# Changing a nanobody's interface with Cmr5

The target is the bacterial CRISPR type III-B/RAMP module-associated protein Cmr5.

Target sequence: MNTTAQKSSTSHPRPTLEQLRAQDAWRRAEVVKNESGQKYDKYVDAAKALPALIMNSGLMQVLAFCQEKGQKESGWHYGRVAADLRDWLQQRFPQRFPSAEFEPFMNQLMQASPQDFQAITAEAFAWLRWLRQMASARQGRD

Starting nanobody, numbered sequentially rather than by an antibody scheme: QVQLVESGGGLVQAGGSLRLSCAASGSISDAILMGWYRQAPGKQRELVAAILSDGIIFYADSVKGRFTLSRDNAKNTVYLQMNSLKPEDTAVYYCNVESDTDYWGQGTQVTVSS

Computed backbone of the complex, before any changes:
């Protein structure tokens, strides 16, 4: 089915934002599980920790913490979760974030108005809630 | 069941030091994080420092370089060494273990006088 046929006769509704968050989280957790083998449990641990850290210390400090710790193998899971989060936020706010790479992403966050920063942070929480659940679901199956 | 017992709080002059202890009874092997929160009167509780499940430690920016979190696995105890204390550090400090069930200590008062 091509895009034209979908416009003229498709009866299926487009996914809600909640559905898009869940689908993305499920897909990224699958990729990480397949790539990381025995280290996957650490990715799940990082996904569980980030909401509490962001709530109490703010999105920018936590992204910086994850980047710093992710420079070493012992902290790769923080680097990977933060990279996945930046990728999602870039997809959700493409006008704000032309790149999901750490430095340009952080530069855009530093320039965001308080209202935009709050919206970006709320989106991070909404996505991480799904990532935490979806990543854990793949862990508990085995 | 996990029980957390804090100790080491008190009154100290600005620039001084205190060491908080939190002893856990029971297993904390499934903890996502363990550490310290603080709450000053009329303010929201904030995370001060936490040791994560992989042993990596997170510090709030307001305490970096002044506070050191450490753990003694043999005693099942975490310590918060607080140096160069400021009046702004005055708060009740709570030990926390976050897992499937959150566990909190009773709190220990830290008062920093100028």

All structures and effects described here come from computation, and none is measured by experiment.

## The CDR2 strand

The starting nanobody serves as the working design until a variant improves on it. The first variant changes binder Phe58 to Val, removing a ring that rests against the target's Leu53, Ser57 and Phe65. Predicted affinity falls far below that of the working design. The variant has no reliable docked position, so its contacts cannot be read. Valine is probably too short to fill the space between these helical residues.

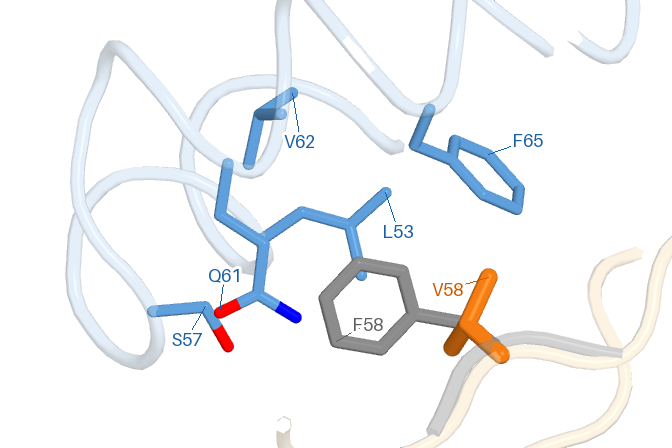
Phe58 to Val, overlaid on the earlier design's pose near target Leu53, Ser57, Gln61, Val62 and Phe65, with the old side chain gray, the new one orange and the target's residues blue. In every panel, a dashed line is a polar contact in that particular model; the text goes by what most predictions agree on, which may be fewer bonds.

The next variant changes the same Phe58 to Leu, again replacing the ring beside target Leu53, Ser57 and Phe65. This greatly destabilizes the modelled complex, and no dependable pose emerges. Leucine is longer than valine and also hydrophobic, so the two results suggest that this site needs the size or flat aromatic face of phenylalanine. Phe58 stays.

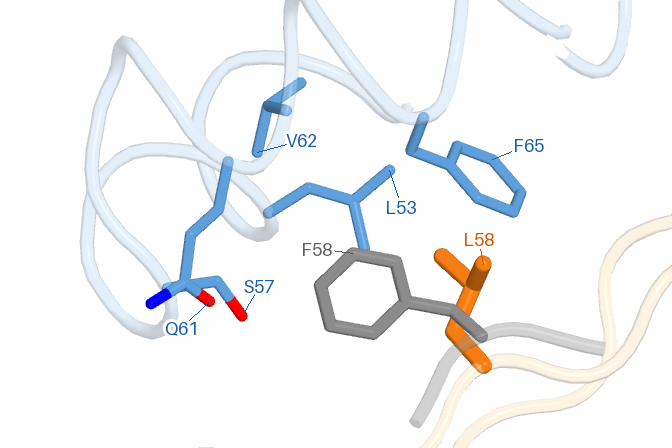
Phe58 to Leu, shown with target Leu53, Ser57, Gln61, Val62 and Phe65.

The neighbouring binder residue, Ile57, only grazes the target's Phe65 and Lys69. If Ile57 to Ser is applied, predicted binding goes down sharply. The binder can no longer be placed with confidence, which the loss of such faint contacts does not explain. A hydrophobic, beta-branched residue may be needed to hold this strand in shape, so Ile57 is kept.

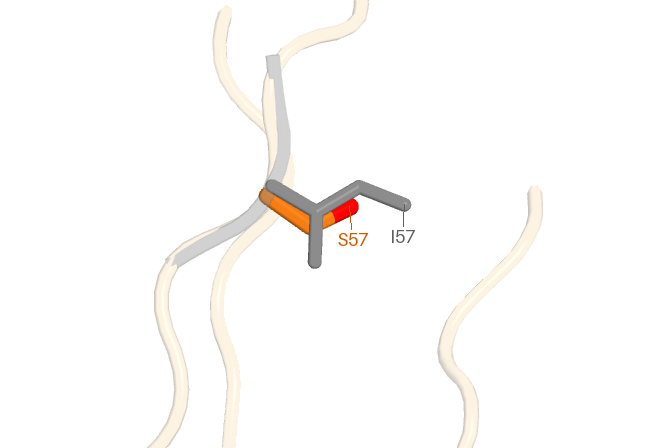
Ile57 to Ser, with no target residue close enough to be drawn.

## Around the target's Asp45

Two binder changes come together here, Ile32 to Leu in CDR1 and Ser53 to Arg in CDR2. Ile32 lies against target Lys48 and Ala49, and Ser53 forms a hydrogen bond with target Asp45. With both changes, the binder is expected to bind more tightly, and this variant becomes the working design.

Leu32 now meets Asp45 and Lys48, while Arg53 lies along Asp45 and forms a salt bridge with it. Pairing opposite charges is a plausible source of the gain, but the contributions of the two changes cannot be separated.

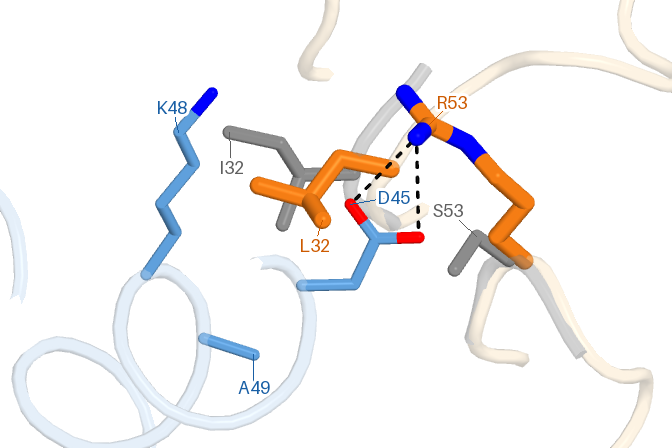
Ile32 to Leu and Ser53 to Arg, shown with target Asp45, Lys48 and Ala49.

## CDR2 beside the target's Phe65, Lys69 and Tyr78

Binder Ile57 to Asn replaces the side chain that skims target Phe65 and Lys69. Computed affinity is lower than in the working design, and the change is dropped. Asn57 makes the same marginal contacts, so these offer no explanation. Like serine, asparagine is polar and lacks a beta branch, which fits the idea that this position supports the binder's own structure.

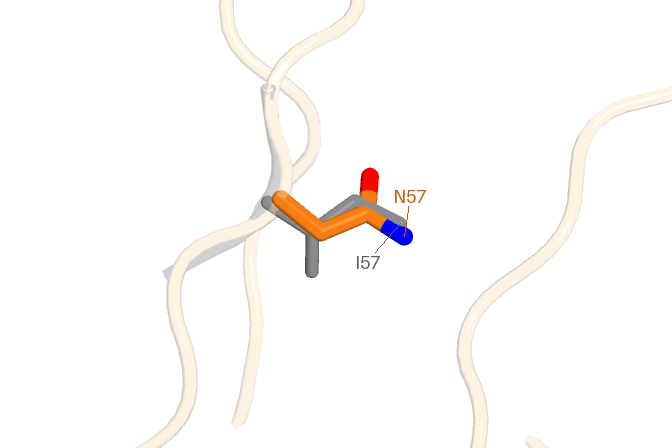
Ile57 to Asn, with no target residue near enough to appear.

Binder Leu52 sits against the target's Phe65 and Tyr78. Changing Leu52 to Thr destabilizes the predicted complex, so leucine stays.

Thr52 reaches Tyr78 but not Phe65. Although binder Leu33 gains contact with target Ala49, binder Arg53 loses its packing against target Asp45, and binder Asp54 loses both its hydrogen bond and its packing with Tyr78. The shorter, more polar side chain probably underfills the space by the two aromatic rings and lets the surrounding loop shift.

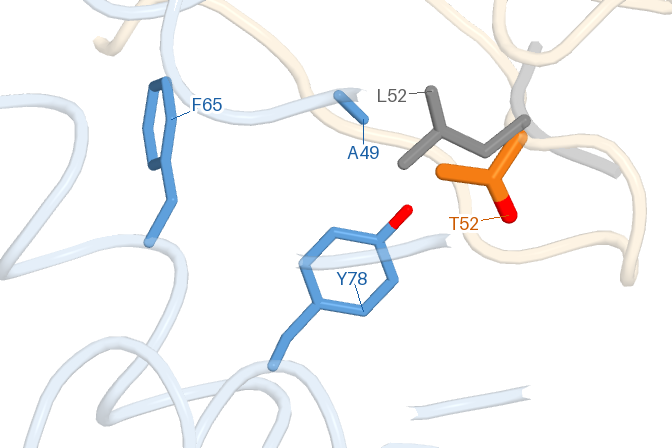
Leu52 to Thr, shown with target Ala49, Phe65 and Tyr78.

Binder Ile56 contacts the target's Phe65, Lys69 and Tyr78. If Ile56 to Glu is applied, modelled binding goes up, and the change joins the working design.

Glu56 gives up Phe65 but still lies against Lys69 and Tyr78, and it adds a salt bridge to Lys69. Its methylene groups can keep some nonpolar contact while its carboxylate meets the lysine's positive charge. That pairing appears to outweigh the lost contact.

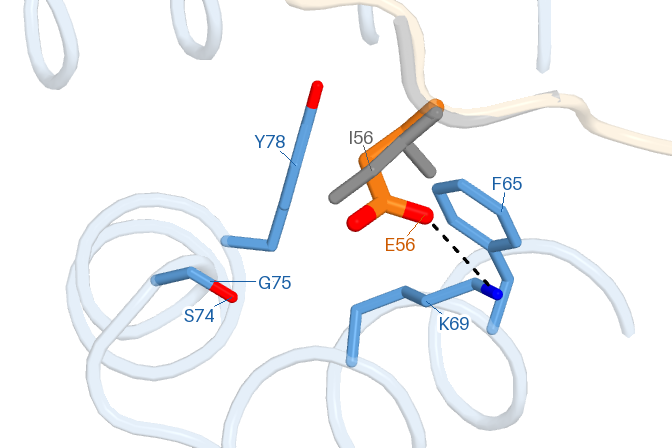
Ile56 to Glu, shown with target Phe65, Lys69, Ser74, Gly75 and Tyr78.

## Near the target's Ala49 and Ala52

The next variant combines binder Leu33 to Ile with Leu52 to Arg. Leu33, in CDR1, lightly brushes target Ala49, Ala52 and Leu53, while Leu52 rests on target Phe65 and Tyr78. With this pair, the binder is expected to bind much less tightly, and neither change is kept.

No trustworthy pose is found. Arginine could put a long, charged side chain into a space that suits a hydrophobic one, though this variant alone cannot assign the loss to either change.

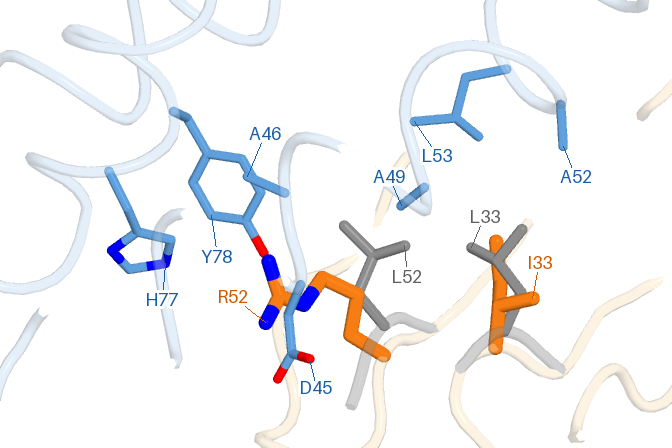
Leu33 to Ile and Leu52 to Arg, overlaid on the earlier design's pose near target Asp45, Ala46, Ala49, Ala52, Leu53, His77 and Tyr78.

In CDR3, binder Glu98 makes only glancing contact with the target's Ala52. For Glu98 to Leu, predicted affinity improves over the working design, and the change is carried forward. Leu98 touches Ala52 just as lightly, so the contacts do not account for the gain. One possibility is that removing a charge near a nonpolar patch lowers the cost of displacing water.

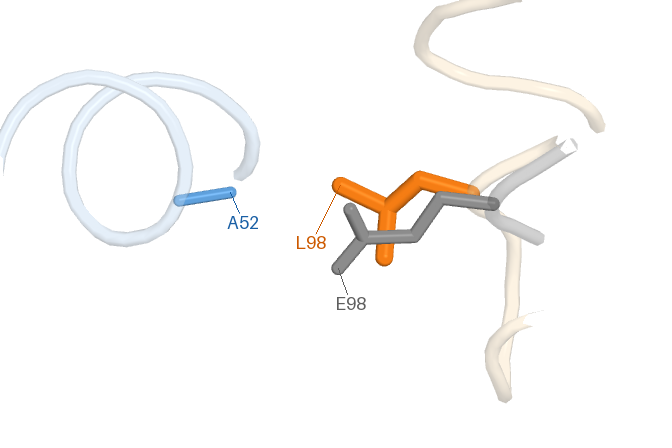
Glu98 to Leu, shown with target Ala52.

## The CDR2 turn

Binder Arg53 to Gly removes the side chain that lies along target Asp45 and forms a salt bridge with it. The change strongly destabilizes the computed complex, so Arg53 remains.

Gly53 has no lasting contact with the target, and farther away binder Asp61 loses its packing against target Gln61. The missing charge pair is a likely cause, and glycine may also make the turn too flexible. This supports a role for Arg53 without showing how much it adds over the original serine.

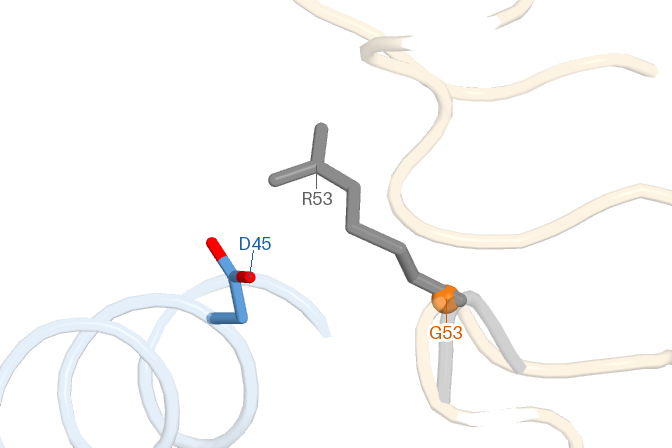
Arg53 to Gly, shown with target Asp45.

Binder Asp54 forms hydrogen bonds with the target's His77 and Tyr78 and also leans on the tyrosine. If Asp54 to Asn is applied, predicted binding drops steeply, and the change is set aside.

The variant finds no convincing position on the target. Asparagine is nearly the same size as aspartate, but it is neutral and replaces one accepting oxygen with a donor group. The site therefore seems to depend on the carboxylate itself.

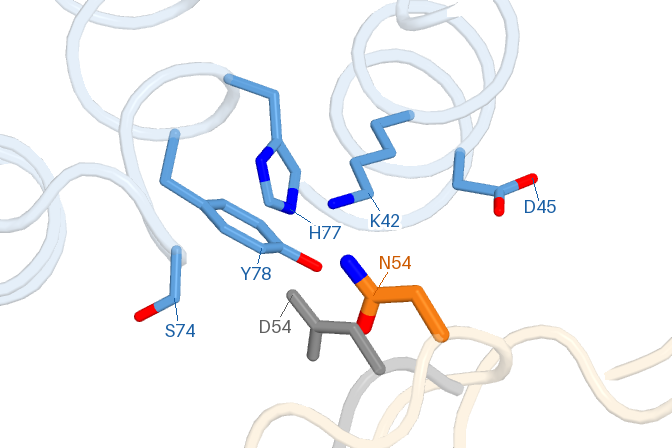
Asp54 to Asn, shown with target Lys42, Asp45, Ser74, His77 and Tyr78.

Asp54 to Phe puts a ring in place of the same binder carboxylate, the partner of target His77 and Tyr78. The binder is expected to bind far less tightly, and the working design keeps Asp54. Phe54 lies against target Lys42 and Asp45 instead. It cannot make the original hydrogen bonds, and its new contacts apparently do not compensate.

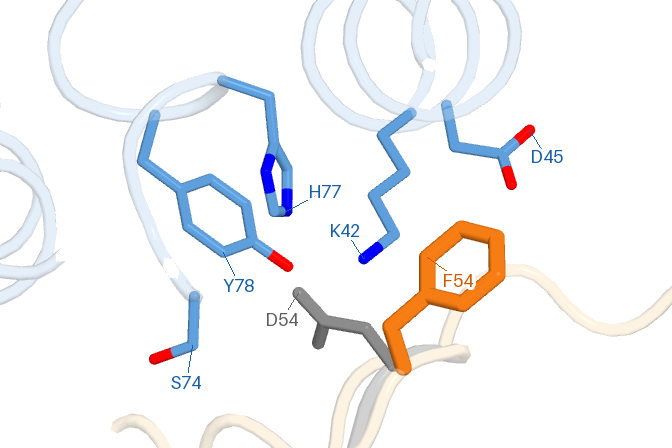
Asp54 to Phe, shown with target Lys42, Asp45, Ser74, His77 and Tyr78.

## Between CDR1 and CDR2

Binder Ile57 to Val trims one carbon from the side chain that grazes target Phe65 and Lys69. Modelled affinity improves, and this variant becomes the working design.

Val57 is just as peripheral, but binder Leu33 now settles against target Ala49 and Leu53, so the benefit may be indirect. Unlike serine and asparagine, valine preserves a hydrophobic beta branch, and its smaller size may let the binder seat more closely.

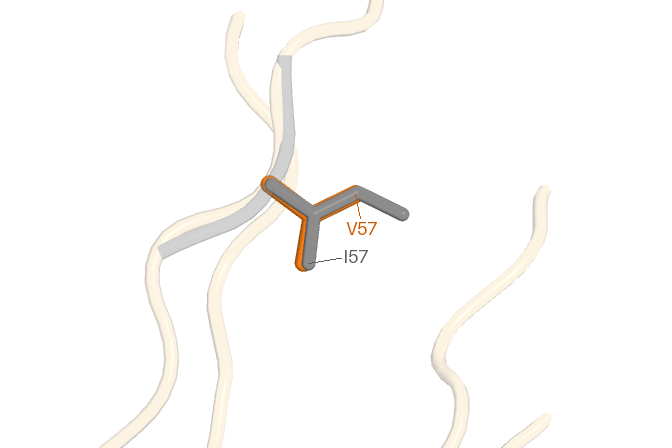
Ile57 to Val, with no target residue within drawing distance.

Binder Leu33, now in contact with target Ala49 and Leu53, is next changed on its own. Leu33 to Ile leaves the predicted stability of the complex about the same, so the working design retains leucine.

Ile33 keeps Ala49 but not Leu53, and binder Phe58 also loses contact with that target leucine. A similarly sized aliphatic residue seems tolerated despite these losses. This points to Arg52 as the main problem in the earlier pair, although the working design has changed since then.

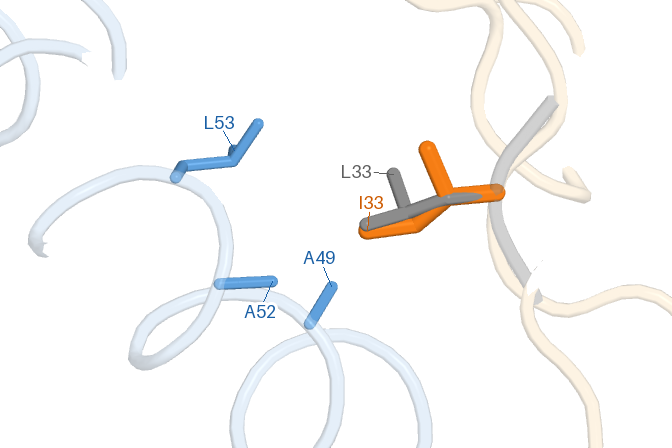
Leu33 to Ile, shown with target Ala49, Ala52 and Leu53.

Back in the CDR2 turn, Asp54 to Ile replaces the binder residue that hydrogen-bonds to target His77 and Tyr78. With this change, computed binding goes down heavily, and Asp54 again stays. No reliable pose remains. Isoleucine, like asparagine and phenylalanine, lacks the carboxylate, which strengthens the inference that this group is what the site needs.

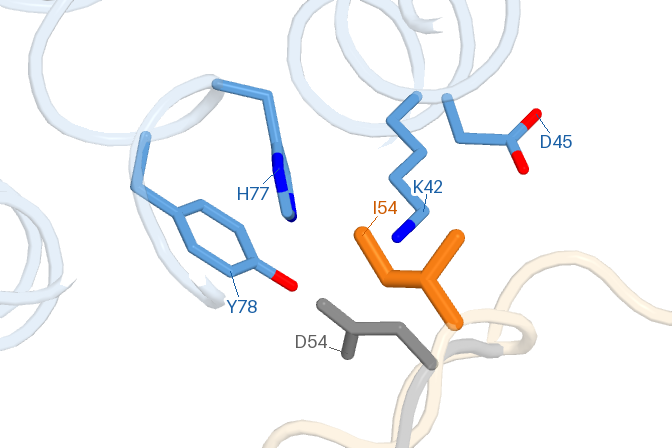
Asp54 to Ile, shown with target Lys42, Asp45, His77 and Tyr78.

Binder Leu33 to Phe enlarges the side chain that meets target Ala49 and Leu53. The binder is expected to bind less tightly, and the change is not kept.

Phe33 contacts target Ala52 instead, and binder Phe58 loses its contact with target Gln61. The ring is probably too bulky for the space that leucine or isoleucine can occupy, and may nudge the interface out of place.

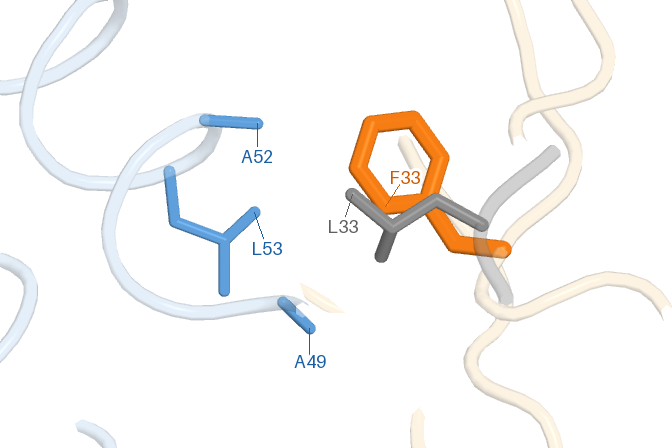
Leu33 to Phe, shown with target Ala49, Ala52 and Leu53.

## The assembled interface

The best design overall carries Ile32 to Leu, Ser53 to Arg, Ile56 to Glu, Ile57 to Val and Glu98 to Leu. It is predicted to bind far better than the starting nanobody, and its interface is modelled with confidence.

Final sequence: QVQLVESGGGLVQAGGSLRLSCAASGSISDALLMGWYRQAPGKQRELVAAILRDGEVFYADSVKGRFTLSRDNAKNTVYLQMNSLKPEDTAVYYCNVLSDTDYWGQGTQVTVSS

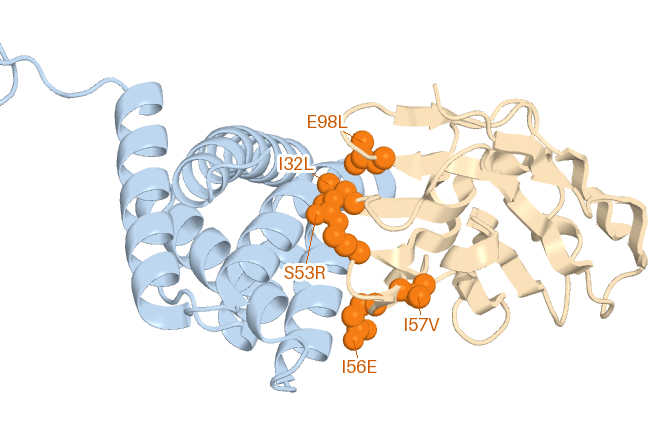
The whole final complex, with the target pale blue, the binder pale orange and the side chains that differ from the start as orange spheres.

## What Cmr5 wants from a binder

The predictions favor a hydrophobic center against the target's helices, supplied mainly by CDR2. Binder position 58 does best with phenylalanine, which in the final design touches target Leu53, Ser57, Gln61, Val62 and Phe65. Binder position 52 favors leucine against target Phe65 and Tyr78.

Around this center, the predictions favor matched charged groups on the binder: Arg53 for target Asp45, Glu56 for target Lys69, and Asp54 for hydrogen bonds with target His77 and Tyr78.

In CDR1, binder Leu32 covers target Asp45, Lys48 and Ala49, while position 33 suits leucine or isoleucine near target Ala49. Binder framework residues Tyr37 and Leu47 both meet target Asn56, the tyrosine with a hydrogen bond, though neither is varied here. Two binder positions with little direct contact also matter, with valine favored at 57 and leucine over glutamate at 98.

The changes to avoid in the binder, by these predictions, are smaller aliphatic residues at 58, threonine and probably arginine at 52, glycine at 53, loss of the carboxylate at 54, small polar residues at 57 and a bulky ring at 33.